# Redesigning a minibinder against a Fic/DOC family protein

The target is a Fic/DOC family protein from *Mycoplasmopsis bovirhinis*; the sequence shown may be only one of its domains. The binder is an 82-residue minibinder.

Target: MCEIYEIINFKEVIEYINSKYQNLKINKGTILKLHEILMNALIDGNGYYRTRNIYVSGSKYIPPLLSQYQYKEMLKDTIKQDDLLTLPLLIAREQLFNDGNKRTATMLIQKALLQENKLFNLTLSNNKDFKLVLLHYYQTKDKEPLEQFINQNTIDLSCKTTKSLKKEH

Starting binder: MKKSVEELIEKLVELAAKTGNEDYPNAIFQVNLVFAKGDLKILKAARKVIKEQVKELGDEEFEELIEELFEAEIEELEKEEQ

In silico complex, binder last:
């Protein structure tokens, strides 16, 4: 369950993103810092790359355990790509950290969409489908179903109300 | 962040801890991200979307706390824009 540090850490992550760095750029240093803050007092090794084997429940893909240098290079190469989803999905699939990978990846996706004034509408009714498209991505690296899911479940906050959408029938 | 907003967030955390449901902290996180944008129009639009998301949890206390949190933040931003 959620610990009080989980919430305190959320507040500190938001402050880090906004108060000091209005348009915080995502790079190696900021990714490690975000994880350090997010997982403070929840795990040992917050802010450091993974050091042990882990398994993702429900996935046949087993992310290989790499050296710290290999993780650093993988992250560096991924950040160069101009794709808002590639980095969060790498973190989640390759389990860049010992824990908090899904949470870190989700935070990055939500931040990236909110920069475009869009909100990812993840609900109880669609959460199971979200897990399925994530597992598909883990197995295959095919991100198209996941991209479709996100697009279909993202609401543009800069548009008029949802009542401005046409209604069928 | 104002003291009343912090108090409401603490109540939301306590409620989330009692449930063990990951959707509670996820909702709290989304709210904090929206607040961090500091944009009154976006805040009002997000209030509507998040209200529907939270309604699906079926926890009236959580729904009321989230709504109080938005009301407090909107009120603060309206003062600052004057």
């Amino acid at each position: 369950m959620c610990e009080i540090y989980e919430i305190i850490n959320f507040k500190e992550v938001i402050e880090y993103i906004n108060s000091k760095y209005q348009n915080l750029k995502i790079n190696k240093g900021t990714i490690l810092k975000l994880h350090e803050i997010l997982m403070n007092a929840l795990i040992d090794g917050n802010g450091y790359y993974r050091t042990r084997n882990i398994y993702v429940s429900g996935s046949k893909y087993i992310p290989p355990l790499l050296s710290q240098y290999q993780y650093k290079e993988m992250l560096k190469d991924t950040i160069k790509q101009d794709d808002l989803l590639t980095l969060p999905l790498l973190i989640a699939r390759e389990q860049l950290f010992n824990d908090g990978n899904k949470r870190t990846a989700t935070m990055l996706i939500q931040k990236a969409l909110l920069q475009e004034n869009k909100l990812f509408n993840l609900t109880l009714s669609n959460n199971k489908d979200f897990k399925l498209v994530l597992l598909h991505y883990y197995q295959t690296k095919d991100k198209e179903p996941l991209e479709q899911f996100i697009n279909q479940n993202t609401i543009d906050l800069s548009c008029k109300t949802t009542k401005s959408l046409k209604k069928e029938h | 962040m104002k003291k009343s907003v912090e108090e409401l967030i603490e109540k939301l955390v306590e409620l989330a801890a009692k449930t063990g449901n990951e959707d509670y902290p996820n909702a709290i996180f989304q709210v904090n991200l929206v607040f961090a944008k500091g944009d009154l129009k976006i805040l009002k639009a997000a209030r509507k979307v998040i209200k529907e998301q939270v309604k699906e949890l079926g926890d009236e206390e959580f729904e009321e706390l989230i709504e109080e949190l938005f009301e407090a933040e909107i009120e603060e931003l309206e003062k600052e824009e004057q």

Every structure and every binding outcome below is computed; none has been measured.

## P25→F

**Problem:** P25 sits in the binder's helix 2. If you were deciding whether to order the P25→F mutant, would you expect it to bind better or worse than the incumbent, here the starting design?

**Solution:** Better; P25→F is predicted to improve binding, and it is carried forward. P25 packs only on the target's F10, while F25 reaches the target's E6, F10 and R103. The binder's N26 also gains a backbone H-bond to Q110, and its F29 now reaches I17. A likely reason is size: the aromatic ring offers more surface than proline.

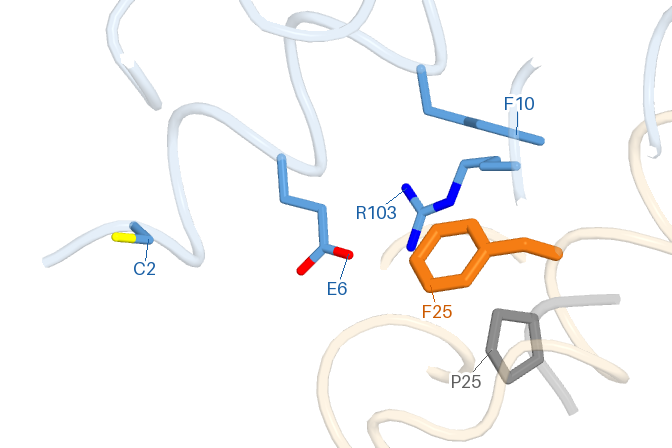
P25→F in close-up, with the old side chain gray, the new one orange, and the target's C2, E6, F10 and R103 blue. Only one of the repeated predictions is pictured each time, with dashes for its possible hydrogen bonds; a bond that most other predictions lack is treated as absent in the text.

## F25→L, N32→Q, K41→E

**Problem:** Two replacements fall in helix 2, at F25 and N32, and K41→E falls in helix 3. What is the predicted verdict on this triple mutant?

**Solution:** Detrimental, by prediction, so the incumbent stays. L25 keeps the target's F10 but loses E6 and R103, and the binder's N26 loses its backbone H-bond to Q110. Q32 still packs on I14, as N32 does, and position 41 has no steady target contact either way. Leucine's smaller, non-aromatic side chain may be part of the cause, but the three edits can't be separated.

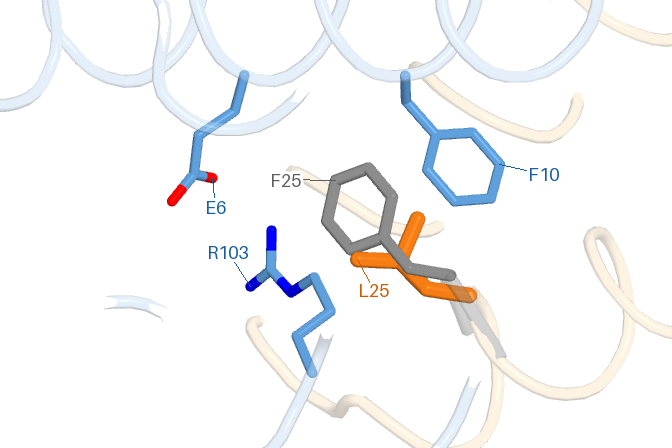
F25→L in close-up, with the target's E6, F10 and R103.

## A17→L

**Problem:** A17 sits in helix 1. Which better describes the predicted A17→L mutant: a stronger binder than the incumbent, or a weaker one?

**Solution:** Neither; it is predicted to bind about equally, and the incumbent stays. A17 packs on the target's I7, and L17 adds E3 and E6. Elsewhere, the binder's Q30 gains an H-bond to Q110, but F25 lets go of E6 and N26 loses its backbone H-bond. The extra contacts may count for little because a nonpolar side chain gains little beside two acids.

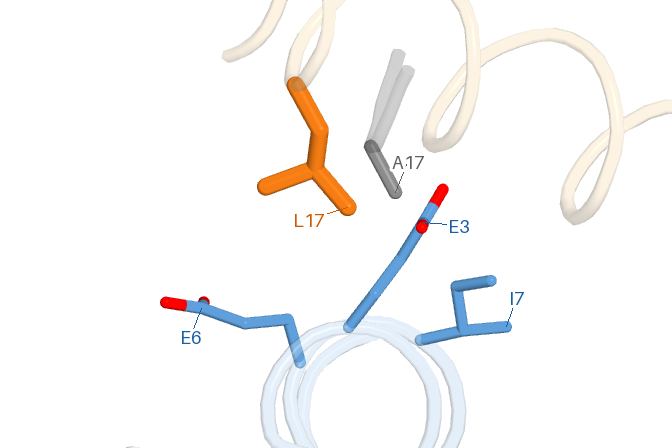
A17→L in close-up, with the target's E3, E6 and I7.

## D23→M, E67→D, F70→L

**Problem:** D23 is in helix 2, while E67 and F70 are in helix 4. If you tried all three replacements together, what outcome for binding would you anticipate?

**Solution:** An improvement, according to the prediction, and all three are carried forward. D23 has no steady target contact, but M23 packs on the target's L122, T123, L124 and N127. Positions 67 and 70 touch nothing on the target before or after. The binder's E22 also trades a salt bridge with R103 for one with K102 and gains an H-bond to N127. The contacts point to M23, whose nonpolar side chain suits the two leucines, but no mutant tests it alone.

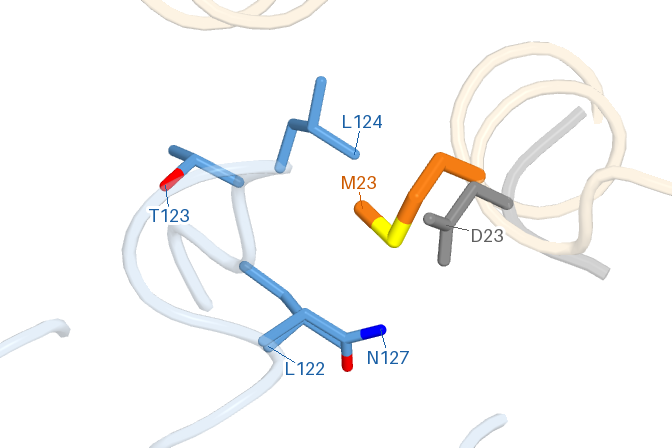
D23→M in close-up, with the target's L122, T123, L124 and N127.

## Q30→R

**Problem:** Q30 lies in helix 2. Is predicted binding to the target preserved in the Q30→R mutant?

**Solution:** No, it's predicted to be reduced, and the incumbent stays. Q30 packs on the target's Q110 and L119 and makes an H-bond to the backbone of F120. R30 keeps only L119. The binder's E22 and N26 also lose polar contacts, to N127, K131 and Q110. Perhaps the added positive charge is poorly placed, since R30 finds no acidic partner on the target.

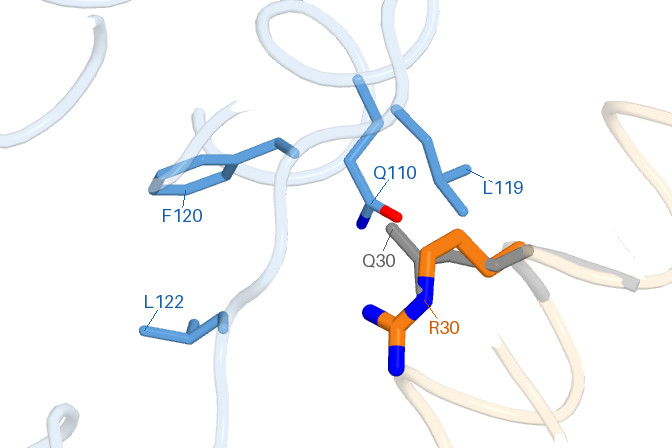
Q30→R in close-up, with the target's Q110, L119, F120 and L122.

## E22→R, F25→M, E56→Y

**Problem:** E22 and F25 are in helix 2, and E56 is in helix 3. Does this triple mutant outperform the incumbent in predicted binding?

**Solution:** No, it is predicted to underperform, and the incumbent stays. E22 has salt bridges with the target's K102 and K131 and an H-bond to N127. R22 pairs with E6 instead, but lies near R103, which has the same charge. Y56 loses E56's H-bonds to S125 and to the backbone of L124 and S125, leaving packing on T123. M25 keeps E6 and F10. Reversing the charge at 22 plausibly hurts, though its share is unknown.

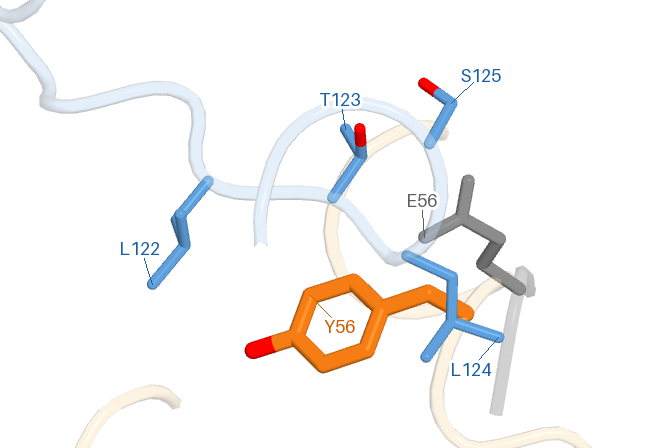
E56→Y in close-up, with the target's L122, T123, L124 and S125.

## E10→R, E22→D, K37→E

**Problem:** These replacements change charged residues: E10 in helix 1, and E22 and K37 in helix 2. Would you order this mutant, expecting better binding than the incumbent, or worse?

**Solution:** Worse; predicted binding drops by a large margin, and the incumbent stays. R10 loses the salt bridge to the target's K11, and D22 loses all of E22's contacts. E37 gains a salt bridge with K111 but gives up K37's H-bonds to N117 and to the backbone of L114. The whole binder also shifts on the target, so single contacts explain only so much. Putting a positive charge opposite K11 is one likely fault.

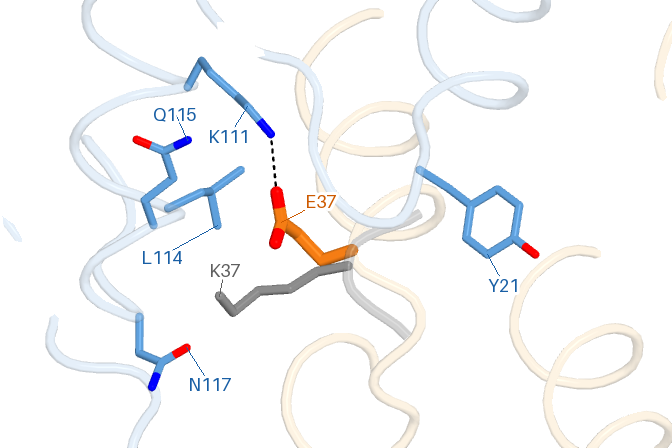
K37→E in close-up, with the target's Y21, K111, L114, Q115 and N117.

## I28→V, L33→F, I42→L

**Problem:** Each replacement swaps one nonpolar residue for another: I28 and L33 in helix 2, I42 in helix 3. What is the predicted verdict?

**Solution:** Detrimental, the prediction says, and the incumbent stays. V28 still packs on the target's F10. F33 gains Q22 and Q115 but loses Q110, and L42 loses S158 while keeping N117 and L157. The binder's E22 swaps K102 and N127 for R103. With gains and losses so mixed, the contacts don't clearly explain the decline.

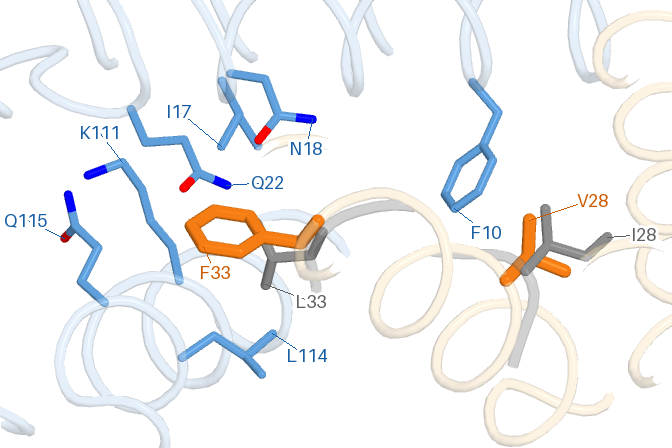
L33→F and I28→V in close-up, with the target's F10, I17, N18, Q22, K111, L114 and Q115.

## F25→Y, L33→F, L57→Q

**Problem:** F25 and L33 are in helix 2, and L57 is in helix 3. Is this mutant predicted to be a stronger binder than the incumbent, or a weaker one?

**Solution:** A weaker one, and by a large predicted margin; the incumbent stays. Y25 gains an H-bond to the target's E6 and keeps F10, and F33 adds M107. Against that, Q57 has only a faint contact with L124, where L57 packs, and the binder's E22 loses K102, K131 and N127. Polar glutamine probably suits L124 less well than leucine, but that alone need not account for so large a drop.

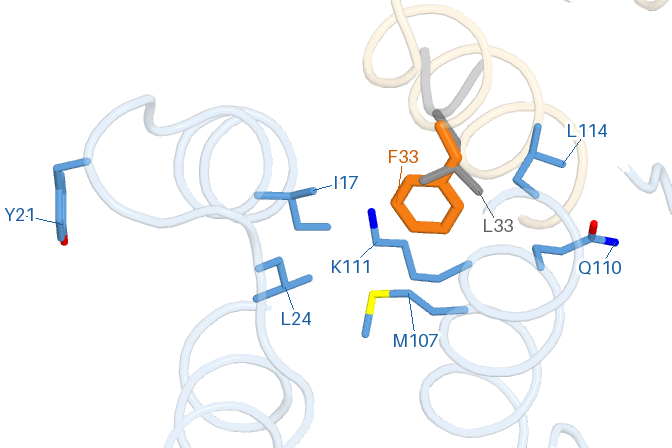
L33→F in close-up, with the target's I17, Y21, L24, M107, Q110, K111 and L114.

## N32→S, V34→Q, K37→M

**Problem:** All three positions are in helix 2. If you made these replacements together, what would you anticipate for binding?

**Solution:** A steep decline, by prediction, so the incumbent stays. In the incumbent, N32 packs on the target's I14, V34 packs on L114, and K37 makes H-bonds to N117 and to the backbone of L114. The model can't place the mutant reliably, so there are no new contacts to compare. One plausible loss is polarity at 37, because methionine can't replace lysine's side-chain H-bonds.

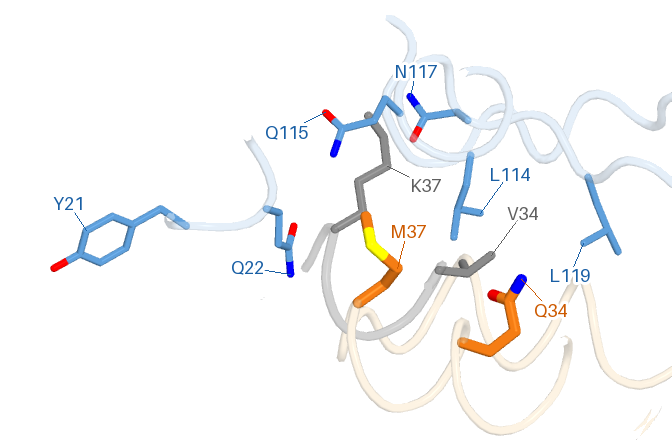
K37→M and V34→Q in close-up, with the target's Y21, Q22, L114, Q115, N117 and L119.

## A36→V

**Problem:** A36 sits in helix 2. Is predicted binding preserved in the A36→V mutant?

**Solution:** No, the prediction has it reduced, and the incumbent stays. A36 packs on the target's I17, while V36 packs on N18 instead. The binder's E22 also loses its contacts with K102, K131 and N127, gaining only a salt bridge with R103. The likely reason is size: even a modestly larger side chain seems to disturb the fit.

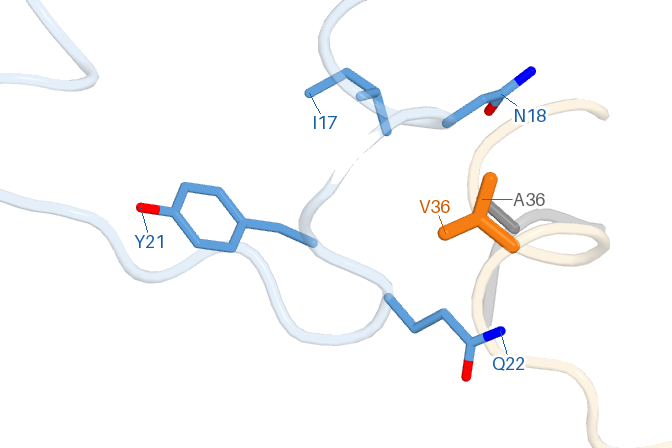
A36→V in close-up, with the target's I17, N18, Y21 and Q22.

## E10→D, F29→V, L33→M

**Problem:** E10 is in helix 1, and F29 and L33 are in helix 2. Does this triple mutant outperform the incumbent in predicted binding?

**Solution:** No, the two are predicted to perform alike, and the incumbent stays. D10 keeps the salt bridge with the target's K11. V29 loses V13, I17 and Q110 but holds F10 and M107, while M33 keeps all of L33's contacts and adds M107. Similar charge and nonpolar character may explain the tolerance, though one edit could be masking another.

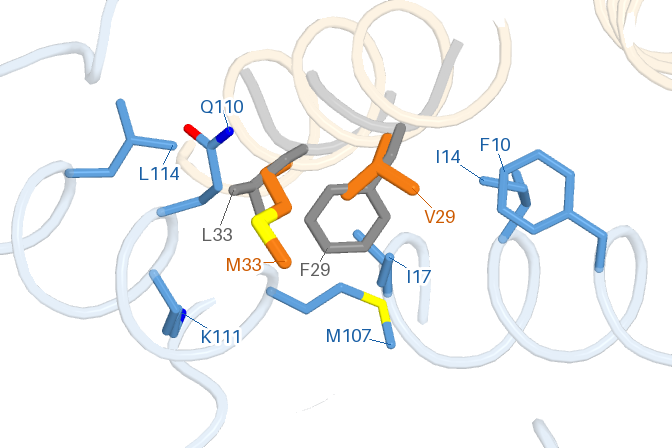
L33→M and F29→V in close-up, with the target's F10, I14, I17, M107, Q110, K111 and L114.

## K11→A, V13→I, L15→E

**Problem:** All three replacements are in the binder's helix 1. If you were choosing whether to order this mutant, would you expect better or worse binding than the incumbent?

**Solution:** Better; binding is predicted to improve, and all three are carried forward. V13 packs on the target's I7 and F10, and I13 packs on F10 and K11. The binder's F25 also gains C2. Positions 11 and 15 have no steady target contact before or after. Isoleucine's slightly larger nonpolar side chain may help, but the contact changes are small and the edits aren't separated.

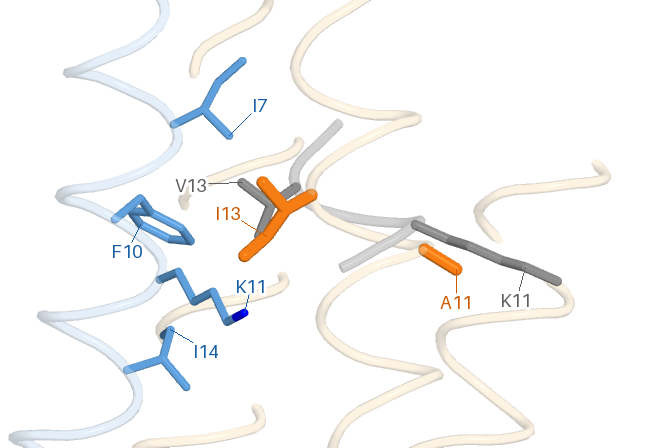
V13→I and K11→A in close-up, with the target's I7, F10, K11 and I14.

## E10→Q, N21→T, E22→P

**Problem:** E10 is in helix 1, N21 is in a loop, and E22 is in helix 2. What is the predicted verdict on this mutant?

**Solution:** Detrimental, with a large predicted drop, so the incumbent stays. Q10 loses the salt bridge with the target's K11, and P22 loses those with K102 and K131 plus the H-bond to N127. N21 has only a faint contact to lose. The mutant removes two negative charges that face target lysines, which probably matters, though the edits aren't separated.

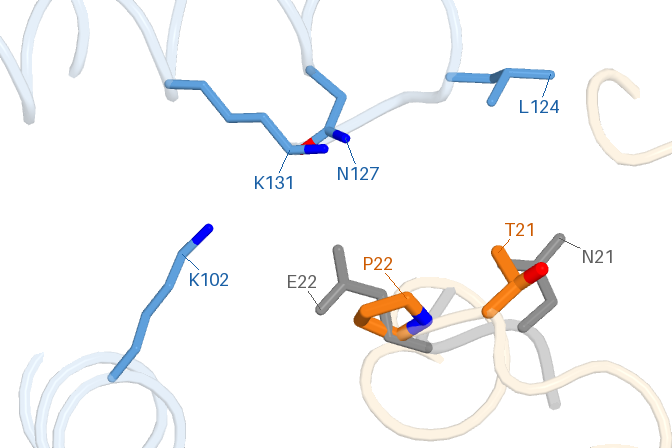
E22→P and N21→T in close-up, with the target's K102, L124, N127 and K131.

## F29→E, F35→L, K41→Y

**Problem:** F29 and F35 are in helix 2, and K41 is in helix 3. Would you call this mutant a stronger predicted binder than the incumbent, or a weaker one?

**Solution:** A weaker one, by a wide predicted margin, and the incumbent stays. F29 packs on the target's F10, V13, I17, M107 and Q110. E29 keeps only F10 and M107, adding an H-bond to the backbone of M107. Position 35 has no steady target contact, and Y41 only grazes T162 and L165. A charged side chain is likely a poor match for this mostly nonpolar patch.

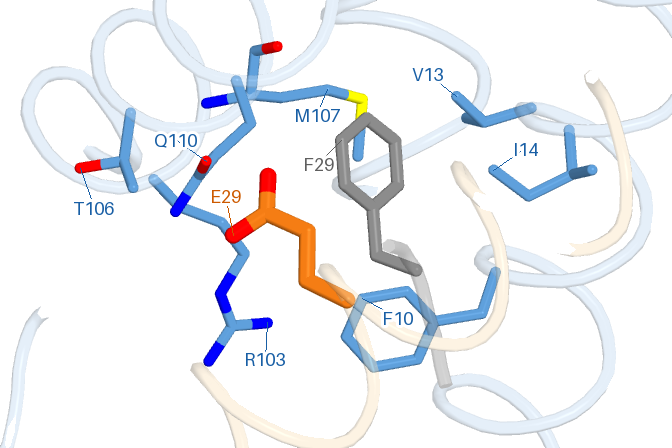
F29→E in close-up, with the target's F10, V13, I14, R103, T106, M107 and Q110.

## N32→G

**Problem:** N32 is in helix 2. If you tried N32→G alone, what outcome for binding would you anticipate?

**Solution:** A decline, and a large one by prediction; the incumbent stays. N32 packs on the target's I14, while G32 makes only marginal contact with I14 and N18. The binder's E22 also loses its H-bond to N127. Glycine has no side chain to fill the space, which probably contributes, though a drop this large seems more than one lost contact would suggest.

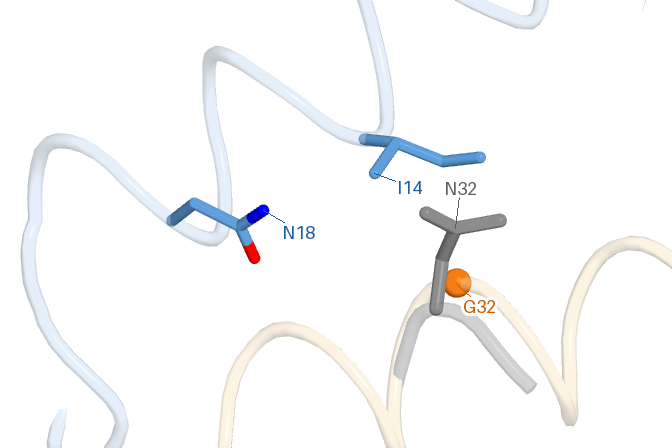
N32→G in close-up, with the target's I14 and N18.

## I28→Y, A36→Y, I42→N

**Problem:** I28 and A36 are in helix 2, and I42 is in helix 3. Is predicted binding preserved in this mutant?

**Solution:** No, it's predicted to be greatly reduced, and the incumbent stays. Y28 still packs on the target's F10. Y36 gains I14 but loses I17, and N42 swaps packing on N117 for an H-bond while keeping L157. The binder's E22 loses N127 and K131. Tyrosine's bulk at 36 is a plausible culprit, but the contacts don't single it out.

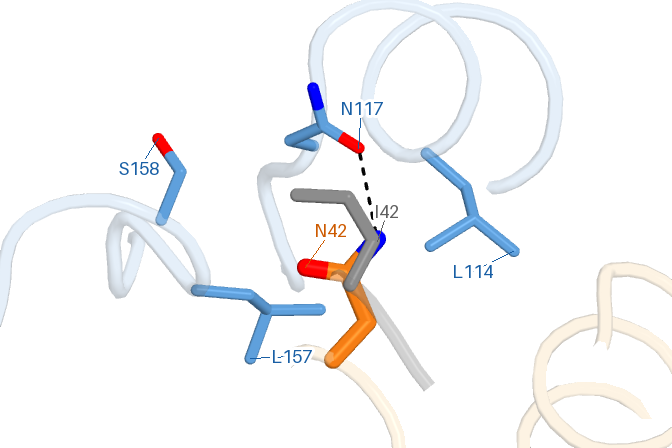
I42→N in close-up, with the target's L114, N117, L157 and S158.

## The final design

The overall best is the incumbent set by K11→A, V13→I and L15→E, which also carries P25→F, D23→M, E67→D and F70→L. It is predicted to bind far better than the starting design.

Final binder: MKKSVEELIEALIEEAAKTGNEMYFNAIFQVNLVFAKGDLKILKAARKVIKEQVKELGDEEFEELIDELLEAEIEELEKEEQ

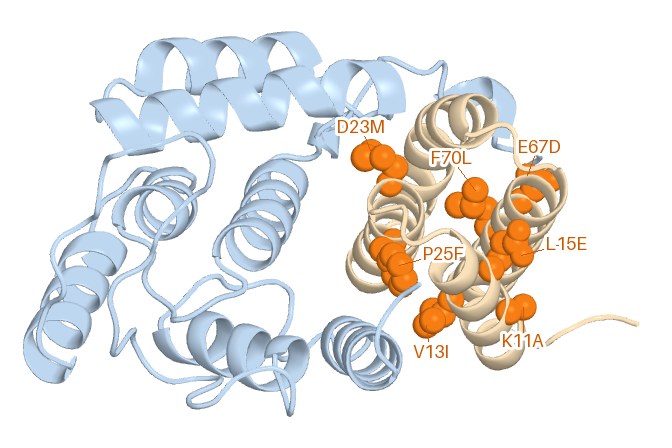
The whole final complex, with the target pale blue, the binder pale orange, and the side chains that differ from the start shown as orange spheres.

## What this target wants from a binder

The predictions favor a binder whose helix 2 carries most of the interface, with helices 1 and 3 on either side.

Position 25 favors a large aromatic. P25→F helps on its own, while leucine, methionine and tyrosine appear only in weaker combinations. Position 29 should stay nonpolar: valine sits in a neutral mutant, glutamate in a much weaker one. Position 33 accepts leucine and perhaps methionine; phenylalanine appears only in losing combinations. At 23, methionine looks useful beside the target's L122 and L124, and at 13 isoleucine looks at least acceptable, though neither is tested alone.

Small, specific fits matter too. Position 36 favors alanine, since valine alone weakens predicted binding. Position 32 favors asparagine, since glycine alone is costly. Position 30 favors glutamine over arginine. Position 17 is more forgiving, with alanine and leucine about equal.

Charge should complement the target. Glutamate at 22 faces K102 and K131, and an acid at 10 faces the target's K11. Every replacement at 22 comes in a losing combination, even aspartate, so length may matter as well as charge. Lysine at 37 and glutamate at 56 supply H-bonds, and combinations that replace them lose. In helix 3, isoleucine at 42 and leucine at 57 also look worth keeping, with less certainty.

What to avoid, then, is positive charge at 10, 22 or 30, negative charge at 29, and extra bulk at 36. It also pays to distrust a new contact on its own: several weaker mutants gain one while losing others elsewhere.